# Editing a nanobody against a bacterial ChrB C-terminal domain-containing protein

The target was a ChrB C-terminal domain-containing protein from bacteria.

Target sequence: MKWVTRAHVHVDRVACPWLISRFIDAQAEFIFVAEELVLEEIRKEGAIPFDIEDAELGHQEGQCSFISILKKYRIKDPAVWALAEVVNAADTDKMNENPFASGLEAIARGFSLTHPNDFENLEKQFPVYDALYAYFRLNKG

Starting nanobody, numbered sequentially along the chain: QVQLQESGGGLVQAGGSLRLSCAVSGITFSINDMYWYRQAPGKQRELVAIIFLKDRTLYADSAKGRFTISRDNTKNTVYLQMDNLKPEDTAVYYCNAYEGLEYYWGQGTQVTVSS

Computed backbone of the complex, before any changes:
Amino acid sequence: MKWVTRAHVHVDRVACPWLISRFIDAQAEFIFVAEELVLEEIRKEGAIPFDIEDAELGHQEGQCSFISILKKYRIKDPAVWALAEVVNAADTDKMNENPFASGLEAIARGFSLTHPNDFENLEKQFPVYDALYAYFRLNKG
Amino acid sequence: QVQLQESGGGLVQAGGSLRLSCAVSGITFSINDMYWYRQAPGKQRELVAIIFLKDRTLYADSAKGRFTISRDNTKNTVYLQMDNLKPEDTAVYYCNAYEGLEYYWGQGTQVTVSS
């Protein structure tokens, strides 16, 4: 399946591809474009929009897109939900609500500087999300 | 059981108008993006319009300025108002929703625009 969002990934637009590729669609292909080109990718590729303003897999009621995807796909894994709290706090500027949130935001900002290409960025950040998930499996699960 | 039922198609003269409706069940309508597609004879199905949550919309270039997508969450219904219709708008019109890893389609409604 093809999935589309805005280019220049940060926090939610890294976390959501990780969630999709690990738990939902092992054959996921991601498309990153300027926001004005999103409709064209939906039209020509049949891509599923995520983290797009007011889309069903976007921010809802002050919560990040990662949470919207978990709810849509009814994912119950407690470690993924613990990770969701980190992602939500980091992505919605609520750093004081989770002790890992400022660290995750700083890592995402750092990779935007060192790896501005979105595919290279995801490739480098996915191991961070894999490690956090493993940590939460041990400590929250 | 996701079910989508289109209605409101028919024969109309060029320059005329039609309003299509799509009744939706088996999903939580108020939190789903809704799509209109069309398929002309011998052509591939093409996207016409999207309505996101809170009435945010996107249109294909062929529809901009002539078509208006809207939704009524109290009736679980999405609409396509089509104005200034042209013969090239002749197609079967489908509403569509995404659920799981699958798109769900209605049976379609025929729109025929005579010159």

All structures and changes in binding described here were predicted by computation, not measured.

## 1. D33N + I50L

Consider first D33N + I50L, which was predicted to hurt binding severely. In the starting design, the initial baseline, binder D33 in CDR1 lay against target A55 and E56 and exchanged hydrogen bonds with E56. Binder I50 in CDR2 touched target I42. The variant could not be placed reliably on the target, and the loss could not be assigned to either edit alone.

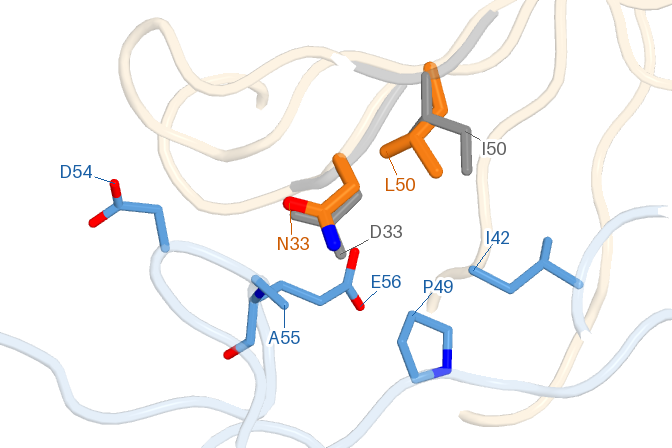
D33N + I50L laid onto the baseline pose, with old side chains gray, new ones orange and target I42, A55 and E56 blue. In every panel, a dashed line is a polar contact in that particular model; a bond that most other predictions lack is treated as absent in the text.

## 2. L53R

With L53R in the binder, predicted binding stayed about level. Arginine kept this CDR2 position's backbone hydrogen bond with target D54 and its contact with E56, while trading A55 for Q60. Neighboring CDR2 residues gained contacts, but binder N32 lost its hydrogen bond to target K72. These changes may have offset each other, and the baseline stood.

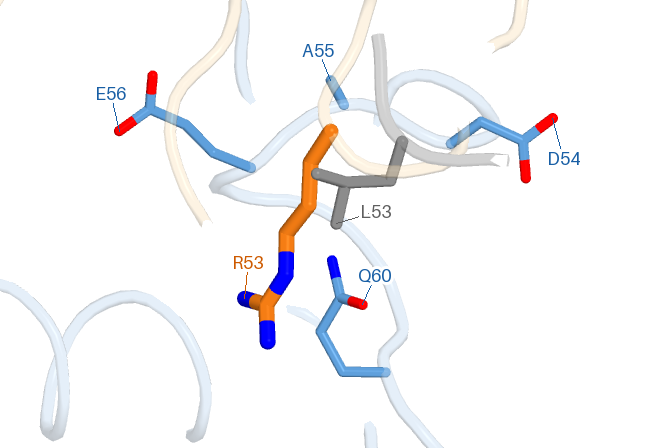
L53R beside target D54, A55, E56 and Q60.

## 3. F52M + L58Y

Variant F52M + L58Y was classed as lowering predicted affinity and was dropped. In the baseline's CDR2, F52 rested on target D54 and A55, and L58 on target L39. The edits replaced a rigid ring with a flexible chain and a leucine with a larger, more polar ring. No dependable pose emerged to show which mattered.

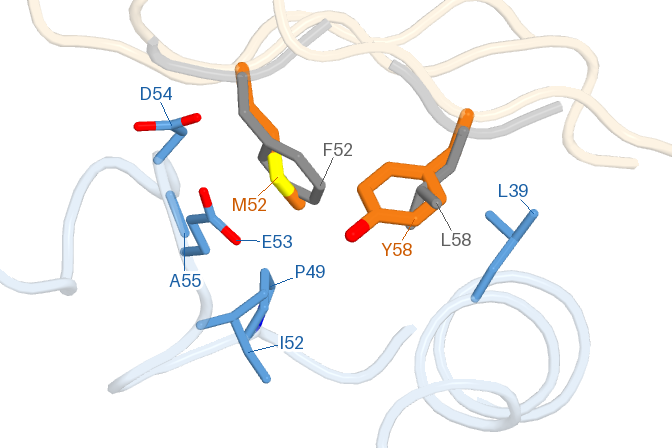
F52M + L58Y with target L39, I52, D54 and A55.

## 4. L58F

Relative to the baseline, L58F left the modelled association essentially unchanged and was not kept. Phenylalanine met target L39 as leucine had, suggesting that this helical residue accepted either hydrophobic partner. A new salt bridge between binder R56 and target E53 brought no evident benefit.

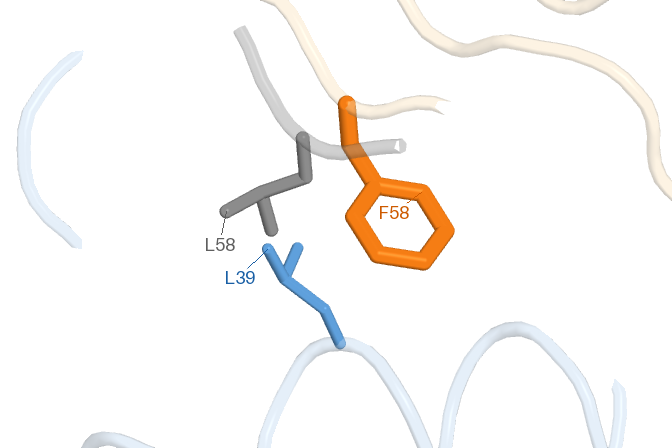
L58F next to target L39.

## 5. D33H

What D33H did to predicted binding was weaken it sharply, leaving no reliable pose. Binder D33 had sat near the like charge of target E56, so removing its charge might have seemed helpful. However, the aspartate also accepted a hydrogen bond from that residue's backbone, an arrangement the bulkier histidine probably could not reproduce. The binder kept D33.

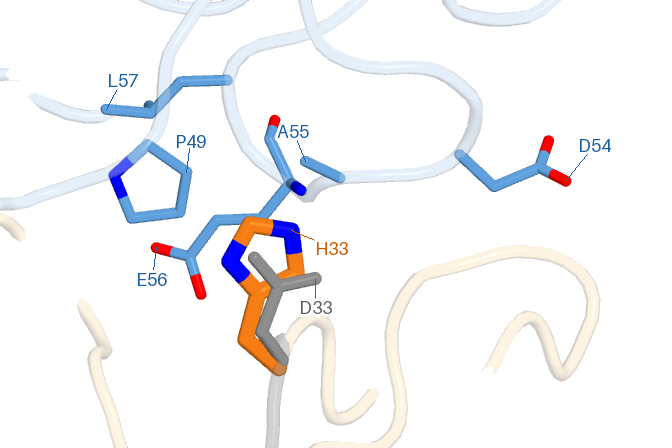
D33H laid onto the baseline pose, near target D54, A55, E56 and L57.

## 6. Y98L

Next comes Y98L, which was predicted to help binding and entered the baseline. Leucine preserved this CDR3 position's contact with target I48, and its backbone gained a hydrogen bond to target K72. Binder I50 also reached target L39, although binder L47 and K54 lost some packing. A smaller hydrophobic side chain plausibly let the loop settle better against I48.

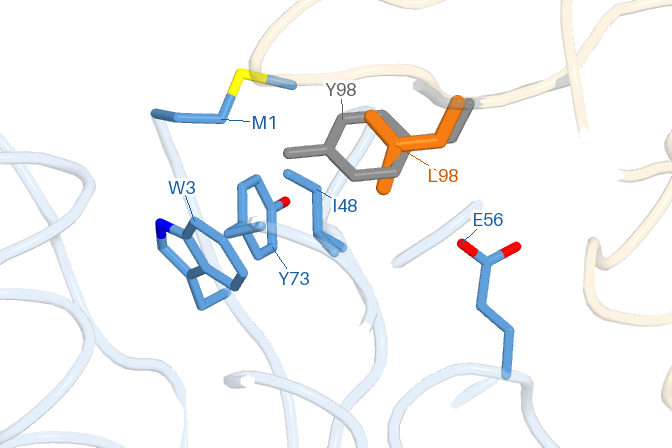
Y98L among target M1, W3, I48 and Y73.

## 7. L98K + G100N

When L98K + G100N was made, computed binding went down, and the pair was discarded. Binder K98 retained the backbone hydrogen bond to target K72 but no longer leaned on I48. Binder G100 had hydrogen-bonded through its backbone to target Y73, whereas asparagine only grazed Y73 and R74. Lost hydrophobic packing, lost glycine flexibility or both could have been responsible.

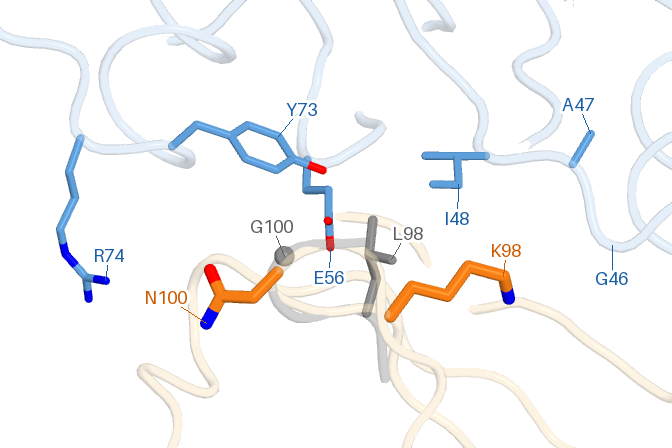
L98K + G100N with target I48, Y73 and R74.

## 8. L53I

Variant L53I was classed as preserving predicted affinity, so the baseline remained. Isoleucine held the backbone hydrogen bond with target D54 and still touched A55 and E56, but gave up packing against D54 and Q60. The position's tolerance may reflect its reliance on a backbone bond, which many residues can supply.

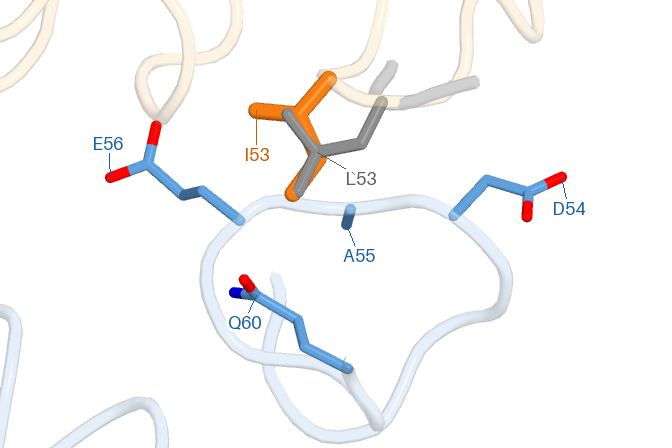
L53I beside target D54, A55, E56 and Q60.

## 9. Y35L

Compared with the baseline, Y35L weakened the predicted association and was set aside. Binder Y35 in CDR1 had only brushed target I42 and P49, and leucine brushed I42 alone. Such faint contacts did not explain the loss, though the ring may have supported neighboring binder residues.

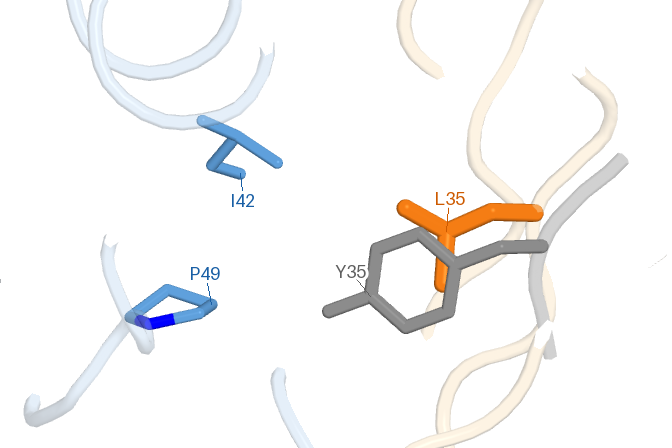
Y35L near target I42 and P49.

## 10. L53R + L58F

The effect of L53R + L58F was to strengthen predicted binding, and both edits were carried forward. Binder R53 lay along target E56 and Q60, while F58 took over the contact with target L39. Binder F52 gained target I52, and binder K54 gained packing and a backbone hydrogen bond with target D54, although some contacts elsewhere disappeared.

Each edit had been neutral alone, before Y98L. The gain may therefore have required their combination, the altered CDR3 or both, with arginine plausibly suiting this acidic target loop.

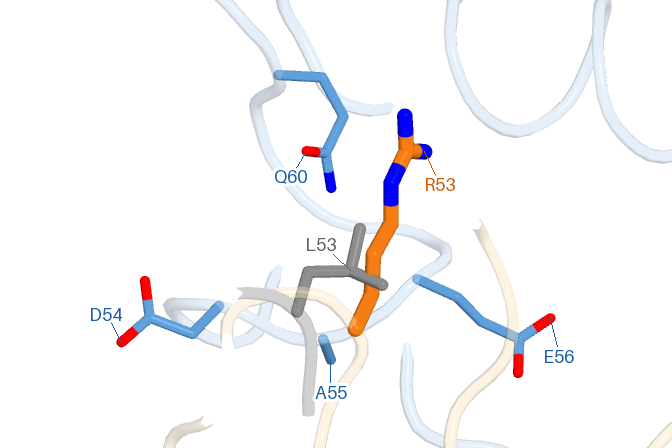
The L53R edit with target D54, A55, E56 and Q60.

## 11. K54G + Y103F

Now take K54G + Y103F, which improved modelled binding and became the baseline. Binder G54 kept the backbone hydrogen bond with target D54 without lysine's packing. In CDR3, F103 covered target M1 and I48 just as tyrosine had. No new contact accounted for the gain. Glycine may have eased the CDR2 turn, but neither edit was tested alone.

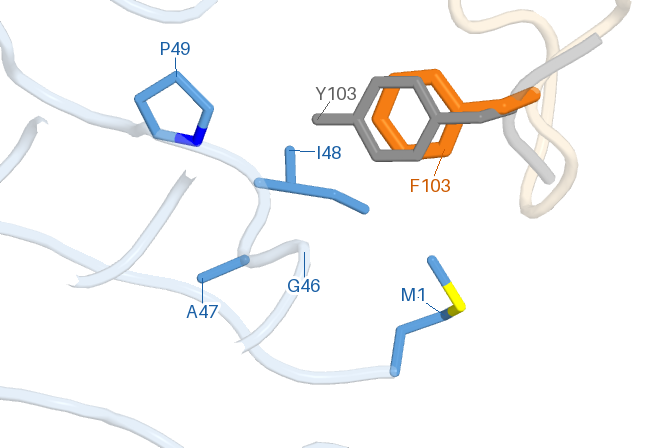
The Y103F edit with target M1, G46, A47 and I48.

## 12. F52L + R53L

Once F52L + R53L was introduced, predicted binding fell, and neither edit was retained. Binder L53 reproduced arginine's contacts with target D54, E56 and Q60, though without the positive charge. Binder L52 still met target D54 and A55 but fell short of I52. The shorter reach was a plausible cause, but the lost charge could also have contributed.

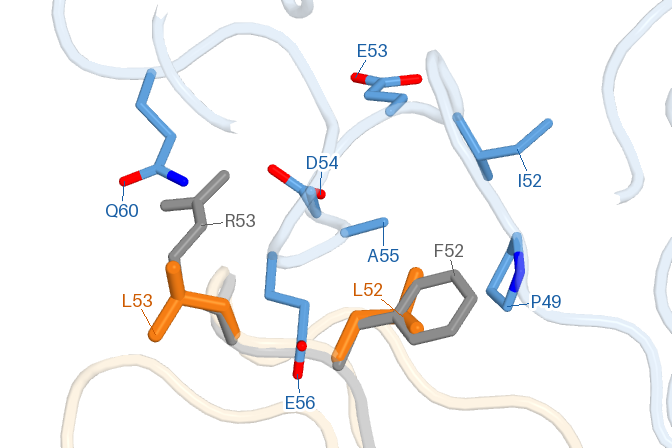
F52L + R53L alongside target I52, D54, A55, E56 and Q60.

## 13. D33N + G54K

Variant D33N + G54K was predicted to be strongly affinity-lowering and was rejected. Binder D33 and G54 had hydrogen-bonded to target E56 and D54, respectively, but the variant had no trustworthy placement. Because earlier baselines had tolerated lysine at binder position 54, suspicion fell mainly on D33N. Asparagine resembles aspartate in size but accepts hydrogen bonds less strongly.

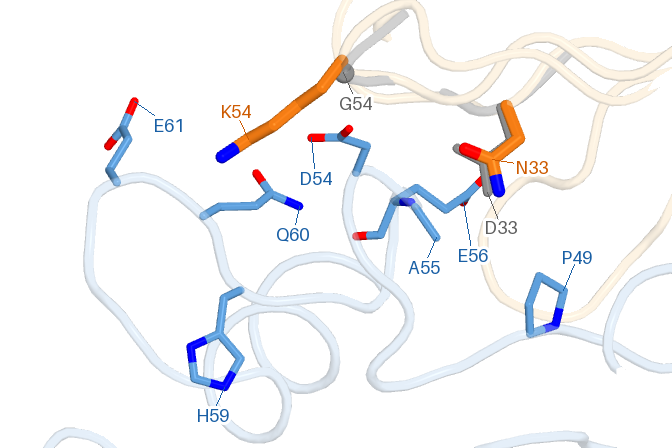
D33N + G54K laid onto the baseline pose, near target D54, A55, E56 and Q60.

## 14. I50L + L98G

Turn to I50L + L98G, which greatly hurt computed binding and left the baseline in place. Binder I50 had packed against target I42, whereas leucine merely skimmed L39 and I42. Binder G98 preserved the backbone hydrogen bond to target K72 but had no side chain to offer I48. Lost hydrophobic packing probably outweighed the gains elsewhere, including a hydrogen bond from binder N32 to target K72.

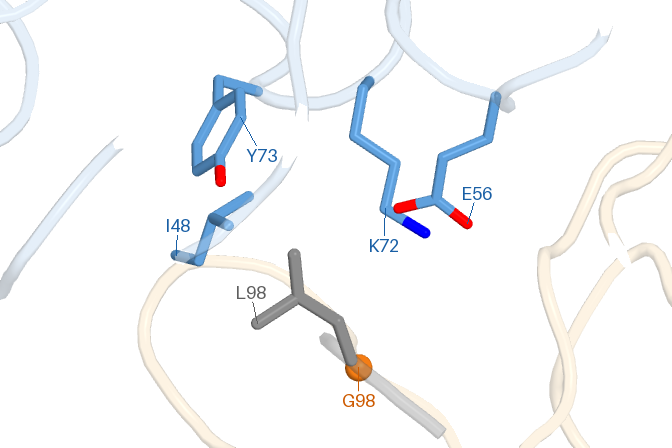
The L98G edit with target I48, E56, K72 and Y73.

## 15. N32I + F103Y

With N32I + F103Y, predicted binding went up, giving a new baseline. Binder N32 had by then made only glancing contact with target E56 and K72, while isoleucine packed against E56. The restored binder Y103 kept the contacts with target M1 and I48, and binder E99 lost a salt bridge to target R74. Isoleucine covering the glutamate's nonpolar stem could explain the gain, although the edits were not separated.

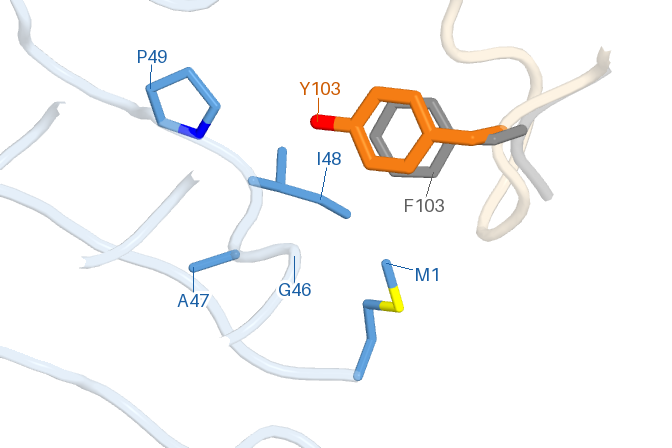
The F103Y edit with target M1, G46, A47 and I48.

## 16. F52V

Relative to the baseline, F52V weakened the modelled association and was not adopted. Valine touched target D54 and A55 but, like leucine before it, missed I52. Binder R53 gained a hydrogen bond to target Q60 but lost its backbone bond with target D54, and binder I32 and I50 lost packing. The phenylalanine ring thus appeared both to reach target I52 and to steady its own neighbors.

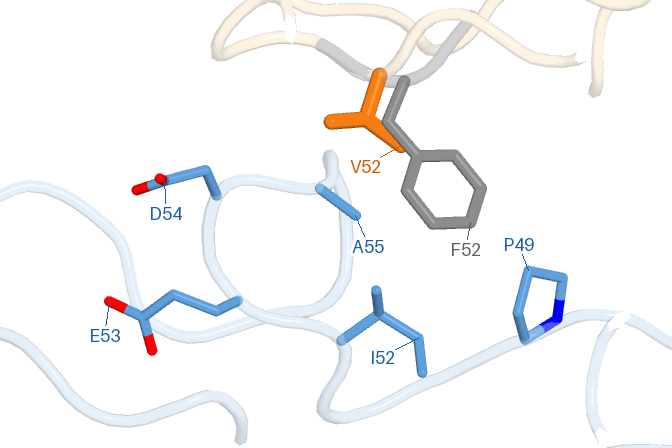
F52V near target P49, I52, D54 and A55.

## The best design and what the predictions favor

The best design was variant 15, carrying N32I + L53R + K54G + L58F + Y98L. It had a confidently modelled interface and was predicted to bind far better than the starting nanobody.

Final sequence: QVQLQESGGGLVQAGGSLRLSCAVSGITFSIIDMYWYRQAPGKQRELVAIIFRGDRTFYADSAKGRFTISRDNTKNTVYLQMDNLKPEDTAVYYCNALEGLEYYWGQGTQVTVSS

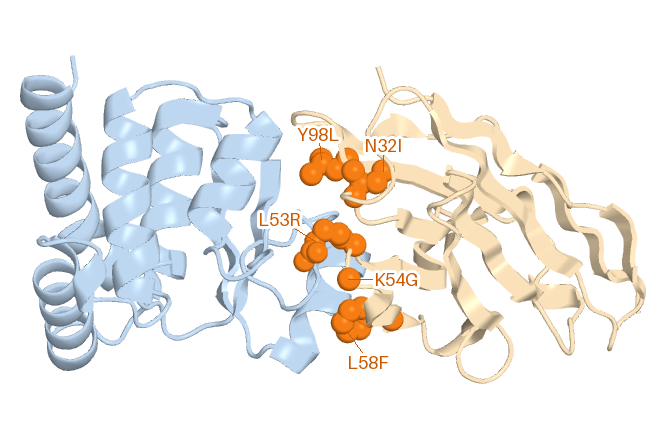
The final complex, with the target pale blue, the binder pale orange and side chains that differ from the start as orange spheres.

The predictions favor a binder that holds the target's acidic loop around I52 to E56 through hydrogen bonds and close packing. On the binder, this calls for aspartate at 33, despite the nearby like charge, phenylalanine at 52, and backbone hydrogen bonds from 53 and 54. Binder I32, R53, G54 and F58 each arrived in a favorable pair, so their individual contributions remain uncertain. Binder R56 adds salt bridges to target E35 and E53.

Hydrophobic contacts complete the modelled interface. Binder I50 and F58 meet the target helix bearing L39 and I42, binder L98 fits against target I48, and an aromatic ring at binder 103 covers target M1 and I48.

The predictions argue against replacing binder D33, shrinking F52 or Y35 and, on the weaker evidence of paired edits, changing I50 or G100 or putting lysine or glycine at 98.